# Reshaping a minibinder for a DinB family protein

Our starting design was a 64-residue minibinder with three helices, and its target was a DinB family protein from a Candidatus Sumerlaeia bacterium. Every structure and every verdict on binding here came from computation, with no experiment behind it.

Target: MTREDFLHYAAGVYHGTRSVLRAVPADQLDHRPRPGMMSIGQLIRHLASATASPFKYVLENPGPAPGAGPQLPPVDFYKPYDTVQEALEHLDRDEKSLRETVMAMTEEEFQTRDVRPPWMPHAMKVWHFALDMVDHQSSHRMQLFQYLRCLGLPVNTFTLYGAG

Starting binder: MTLKERLHQVEMIAVMLSGSEEEDEIEARESAKETVKYARKDYDEEELERKVNKAFELFEKARQ

A model of the two together, with the target as the first chain:
Amino acid sequence: MTREDFLHYAAGVYHGTRSVLRAVPADQLDHRPRPGMMSIGQLIRHLASATASPFKYVLENPGPAPGAGPQLPPVDFYKPYDTVQEALEHLDRDEKSLRETVMAMTEEEFQTRDVRPPWMPHAMKVWHFALDMVDHQSSHRMQLFQYLRCLGLPVNTFTLYGAG
Amino acid sequence: MTLKERLHQVEMIAVMLSGSEEEDEIEARESAKETVKYARKDYDEEELERKVNKAFELFEKARQ
């Protein structure tokens, strides 16, 4: 996978994420389906900030801290956003940061360099790690989409992919 | 949890706050990053434990 092919794929995911974010009602940010689940405000903060910045962190840090393997973060980790607009603005900065970070590498580096994310038990190629970070965004986009469907909003597959 | 398990959670704090723009979260993130960096060299265990405790303290303050 080339850098250009990856970024083209990623742009499609960011486009779908924006579409789902725009469907969030401004007055529902405190909503959570059940106790112990993220609120919509927390979920959109995670969604907007958890692709490019963790990717860059791992590239800049040569491997996990010495010691024990991965552990789960606290369930109620995130401060919620107060507005959907905050999430949309951060997501735009996140996408720009992802492009800059990827384009700062050569094709050889992107395809052959090994990294080890602290939540993974083994090393992987940077291109594979980049795909995993975008897949993580897609998973949370689906999570948010399902929150909206459970609220009874008229969202569908066109909303999910930004094809409407 | 062991000191090393707590250190790994401190690294996860640094990762999860890596994109934050809020002052208290930035402070927590930078404490976590410094703690991880300290732990990569020949560290003193008592000093590492103090750094780990500070990183968790700043993280808990940032969550309030």

The binder's first helix made most of the contacts. It lay against the target's Tyr57, Pro118 and Trp119, and along a proline-rich loop that included Pro64, Pro73 and Phe77. Acidic binder residues just beyond that helix paired with the target's Arg45, Lys79 and Arg93, while the third helix also reached Phe77.

## Q9N, E21R, R63H and Q64Y

The first trial combined four mutations. Binder Gln9 had hydrogen-bonded to target Gln71, Glu21 had formed a salt bridge with Arg93, Arg63 had grazed Pro74, Asp76 and Phe77, and Gln64 had made no lasting contact.

Predicted affinity fell. His63 bonded to the backbone of Asp76 and Phe77, but neither Asn9 nor Tyr64 held the target, and Arg21 put a positive charge beside Arg93. Repulsion was a plausible cause, though no mutation was tested alone.

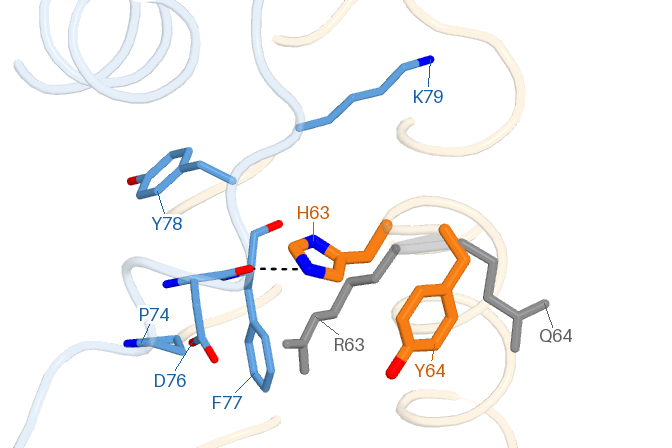
R63H and Q64Y near target Asp76, Phe77 and Tyr78, with old side chains gray, new ones orange and target residues blue. Throughout, dashed lines are the polar contacts of just the one model drawn; the text follows the consensus of the predictions, so the two can differ.

## A39L

Ala39, in the binder's second helix, had only brushed target Pro66. With leucine there, predicted affinity was lower. Leu39 did rest against Pro66, but binder Glu11 lost its hold on Tyr57, so the extra bulk may have shifted the first helix.

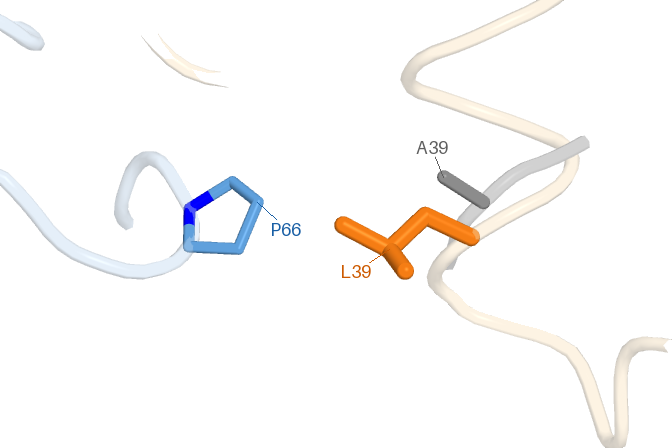
A39L beside target Pro66.

## H8G, E11Q, V15I and F59L

Binder His8 had touched target Pro70 and bonded to Pro118's backbone. Glu11 had bonded to Tyr57 and Ala65's backbone, Val15 had leaned on Tyr57 and Trp119, and Phe59 had met Phe77.

Together, these mutations were expected to enhance affinity, and the design became the running best. Gly8 made little contact, while Leu59 kept Phe77. Gln11 bonded to the backbone of both Gly63 and Ala65, and Ile15 extended its reach to Pro54 and Pro118. Better backbone bonding and a fuller hydrophobic patch could both have helped, but this trial could not divide the credit.

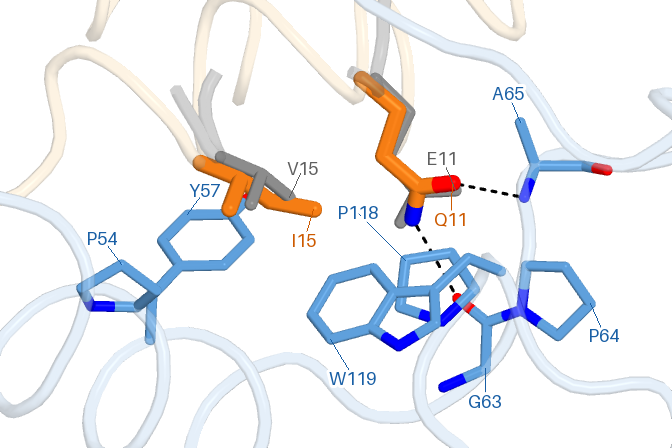
E11Q and V15I among target Tyr57, Gly63, Ala65, Pro118 and Trp119.

## K4I

Near the start of the first helix, binder Lys4 had lain against target Gly67. Isoleucine left predicted affinity about the same, and the running best stood. Ile4 also reached Ala68, but such small loop residues probably offered little surface to bury.

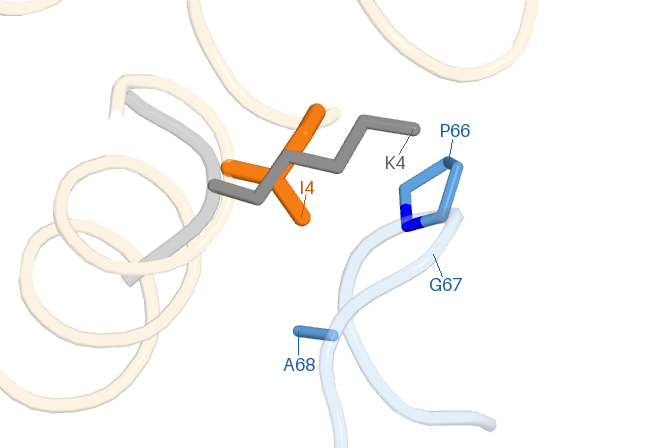
K4I beside target Gly67 and Ala68.

## L59P

Leu59, in the binder's third helix, had rested on target Phe77. Predicted affinity dropped when proline replaced it. The Phe77 contact survived, so the cost may have lain in the helix itself, where proline cannot donate a backbone hydrogen bond.

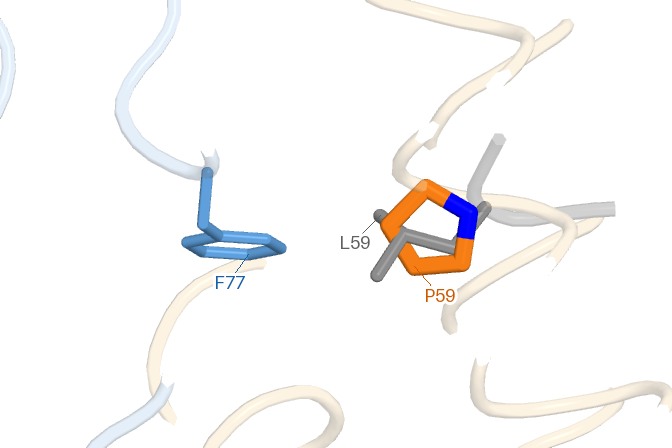
L59P next to target Phe77.

## E5M, Q11F, A39K and A62L

Binder Gln11 had bonded to the backbone of target Gly63 and Ala65, and Ala39 had touched Pro66. Glu5 and Ala62 had only skimmed Gln71 and Lys79, respectively.

Predicted affinity fell sharply, and the binder could not be placed reliably. Phenylalanine could not have supplied Gln11's side-chain hydrogen bonds, but any of the four mutations might have contributed.

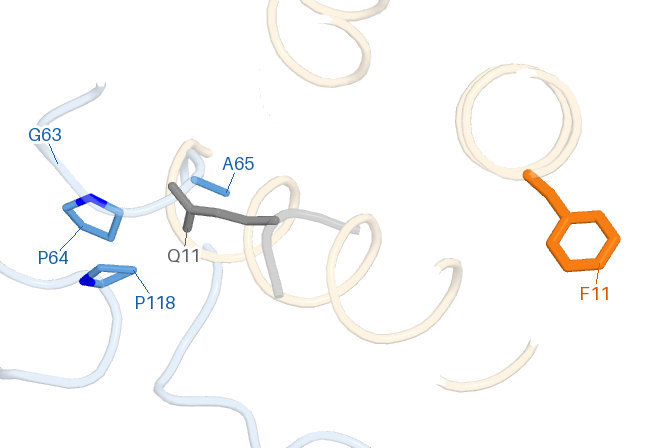
Q11F, laid onto the earlier design's pose, near target Gly63, Pro64, Ala65 and Pro118.

## M16A

Binder Met16 had nestled against target Pro73, Phe77 and Tyr78. Trimming it to alanine made no real difference to predicted affinity, so the running best stayed. Ala16 still touched both aromatic residues, suggesting that methionine's long, flexible chain had added little net benefit.

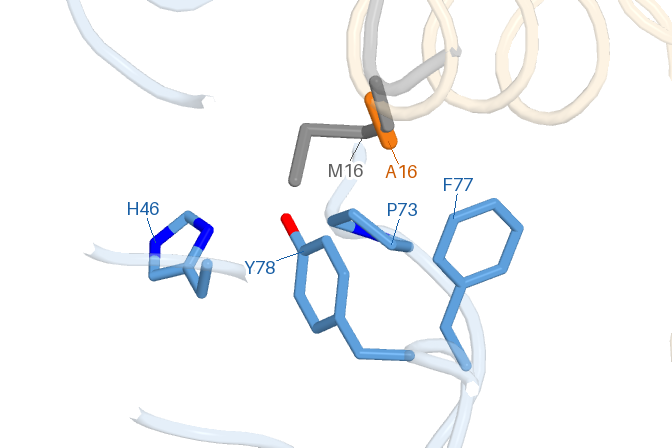
M16A near target Pro73, Phe77 and Tyr78.

## S18N

At the end of the first helix, binder Ser18 had hydrogen-bonded to both the side chain and backbone of target Ser53, and touched Tyr57. Asparagine was expected to reduce affinity. It kept the backbone bond but lost the side-chain one, so serine's small hydroxyl probably fitted this spot better.

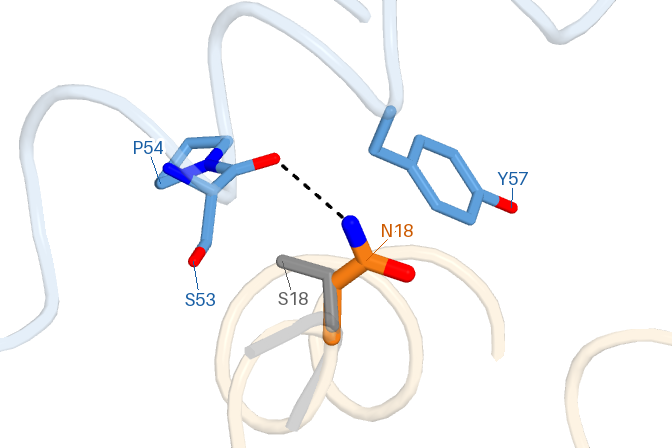
S18N beside target Ser53, Pro54 and Tyr57.

## M16L

This trial returned to binder Met16 and its contacts with target Pro73, Phe77 and Tyr78, substituting leucine. Predicted affinity rose, giving a new running best.

Leu16 sat against Pro73 and Phe77, while binder Gln9 and Ile13 gained contact with Pro74. Since alanine had matched methionine, shape seemed more important than size. Leucine may have offered a hydrophobic surface with less flexibility to surrender on binding.

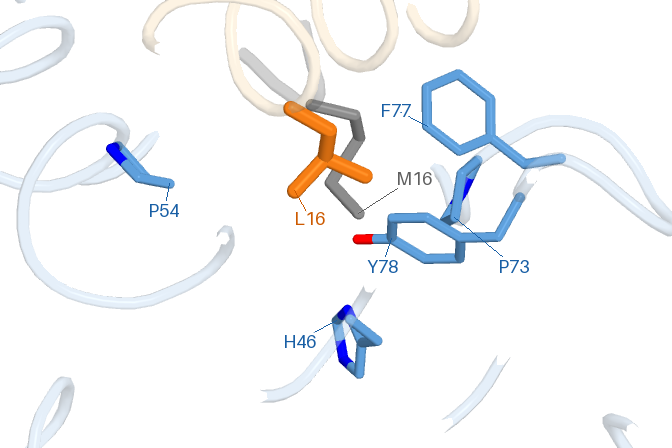
M16L among target Pro73, Phe77 and Tyr78.

## Q11E

Next, binder Gln11, which had bonded to the backbone of target Gly63 and Ala65, was changed back to glutamate. Predicted affinity was lower.

Glu11 kept the Ala65 bond but lost Gly63. Glutamine's amide can donate a hydrogen bond to a backbone carbonyl, whereas charged glutamate can only accept. That likely explained the difference, and it supported a role for E11Q in the earlier combined gain.

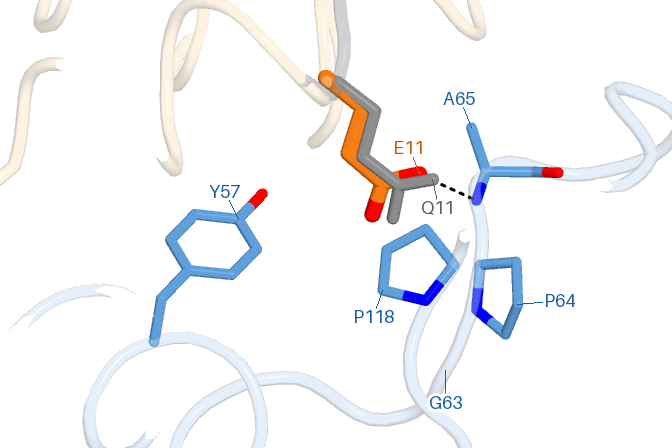
Q11E near target Gly63, Pro64 and Ala65.

## L16I

Binder Leu16, lying against target Pro73 and Phe77, was exchanged for its isomer, isoleucine. This was expected to reduce affinity.

Ile16 kept both contacts and added Tyr78, but binder Gln9 and Ile13 slipped off Pro74. Branching close to the backbone may have seated the helix less well.

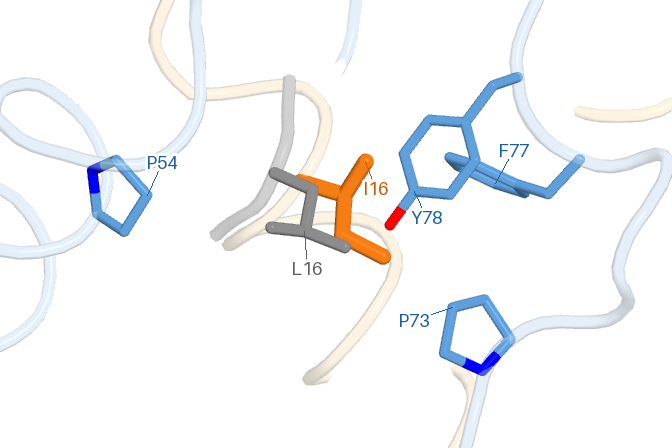
L16I among target Pro73, Phe77 and Tyr78.

## E25Y

In the running best, Glu25 of the second helix had formed a salt bridge with target Arg45. Tyrosine brought a steep fall in predicted affinity. It found no stable partner, and the first helix also lost contacts with Pro73 and Pro74. The charge pair had probably helped hold the whole binder in position.

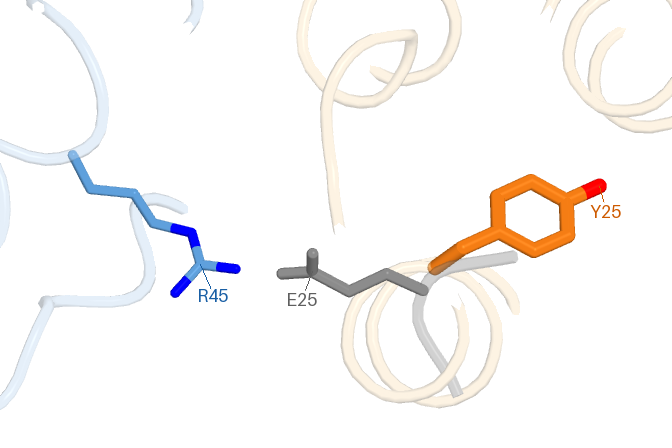
E25Y near target Arg45.

## Q11N, M12A, A39M and L59N

Binder Gln11 had bonded to target Gly63 and Ala65, Met12 had touched Pro73 and Trp119, Ala39 had met Pro66, and Leu59 had covered Pro74 and Phe77.

Predicted affinity was far lower, and no trustworthy binding arrangement emerged. A shorter amide at 11 and lost hydrophobic surface at 12 and 59 were reasonable suspects, as was added bulk at 39, but their effects could not be separated.

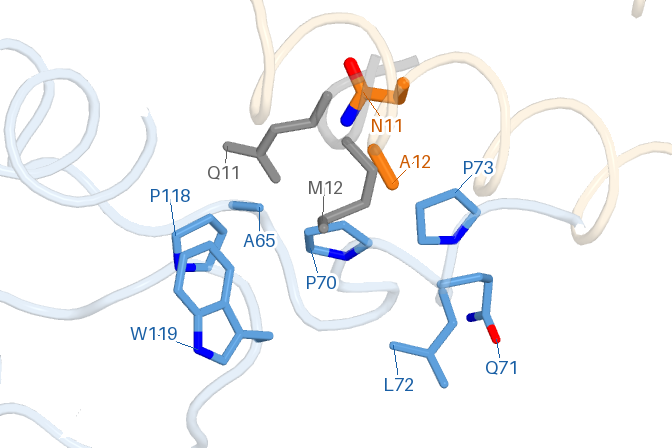
Q11N and M12A near target Ala65, Pro73, Pro118 and Trp119.

## E5L

Binder Glu5, early in the first helix, had lain against target Gln71. With leucine in its place, predicted affinity plunged, and the binder's position became uncertain. That modest contact did not explain so large an effect.

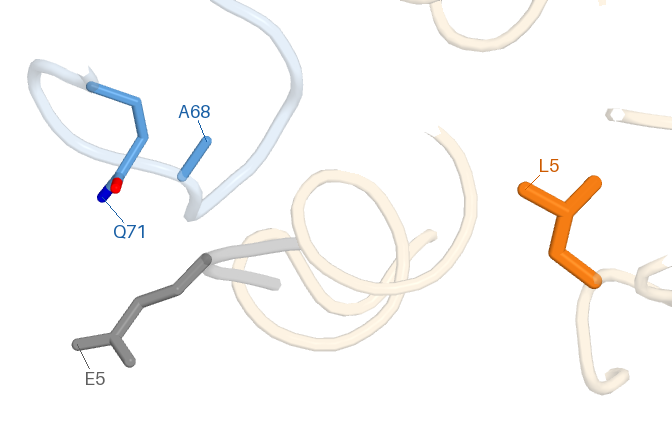
E5L, laid onto the earlier design's pose, near target Ala68 and Gln71.

## A14G

Ala14, in the binder's first helix, had pressed its methyl group against target Tyr57. Predicted affinity was higher with glycine, and this became the running best.

Gly14 scarcely reached Tyr57, but binder Gly8 gained a backbone-to-backbone hydrogen bond with Gln71, which Met1 and Gln9 now touched too. Glycine usually destabilizes helices, yet here removing the methyl may have let the helix settle more favorably against the target.

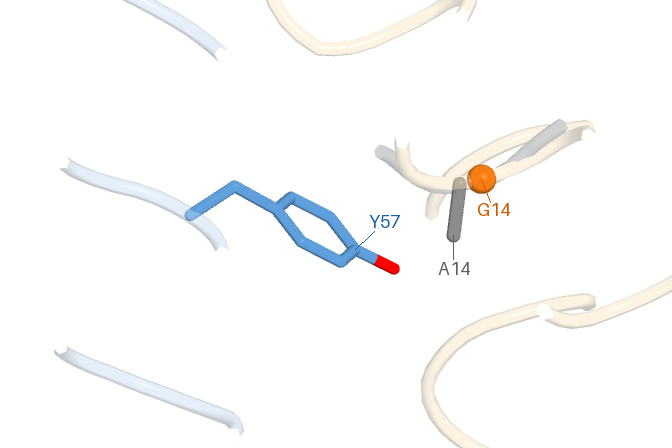
A14G beside target Tyr57.

## L7F

Binder Leu7 had rested against Ala65 in the target's loop. Phenylalanine was expected to reduce affinity greatly. The ring met Pro64 instead, and binder Gln11 lost its bond to Gly63, suggesting that the larger side chain had disturbed the fit along this loop.

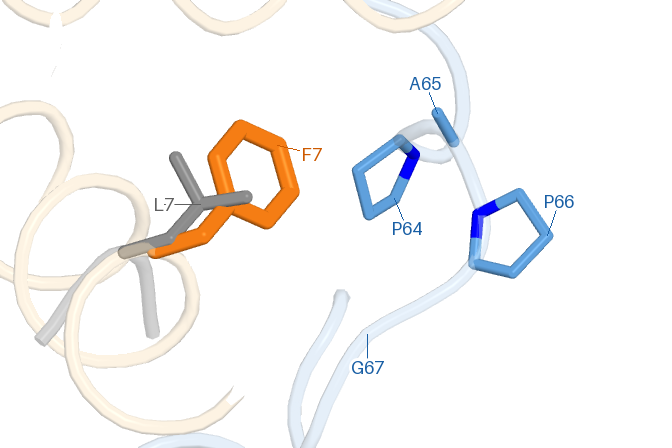
L7F beside target Pro64, Ala65 and Pro66.

## The final design

The best design overall carried H8G, E11Q, A14G, V15I, M16L and F59L. Its predicted affinity was far higher than the starting design's, and its interface was modelled with confidence.

Final binder: MTLKERLGQVQMIGILLSGSEEEDEIEARESAKETVKYARKDYDEEELERKVNKAFELLEKARQ

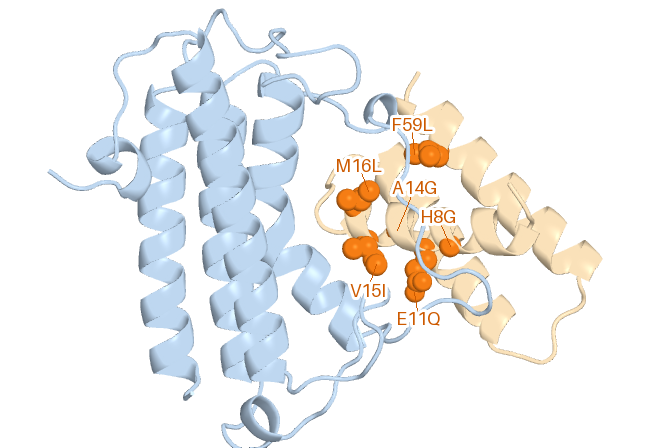
The whole final complex, with the target pale blue, the binder pale orange and side chains that differ from the start as orange spheres.

## What this target wanted

The predictions favored a closely fitted first helix. Binder position 11 called for glutamine, bonding to the backbone of target Gly63 and Ala65. Position 18 suited serine beside Ser53, and position 14 suited glycine beside Tyr57. Leucine was preferred at 16, against Pro73 and Phe77, and over phenylalanine at 7, against Ala65. Ile15 filled the patch around Tyr57, Pro118 and Trp119, although it, Gly8 and Leu59 were only ever introduced as a group.

Beyond that helix, the predictions favored acidic residues facing the target's basic ones, most clearly binder Glu25 opposite Arg45 and, less certainly, Glu21 opposite Arg93. They argued against added bulk at 7, 18 and 39, isoleucine at 16, proline at 59, and exchanging Glu5 for leucine. Extra hydrophobic contact alone was no dependable route to higher predicted affinity; side-chain shape, hydrogen bonding and charge had to suit the site as well.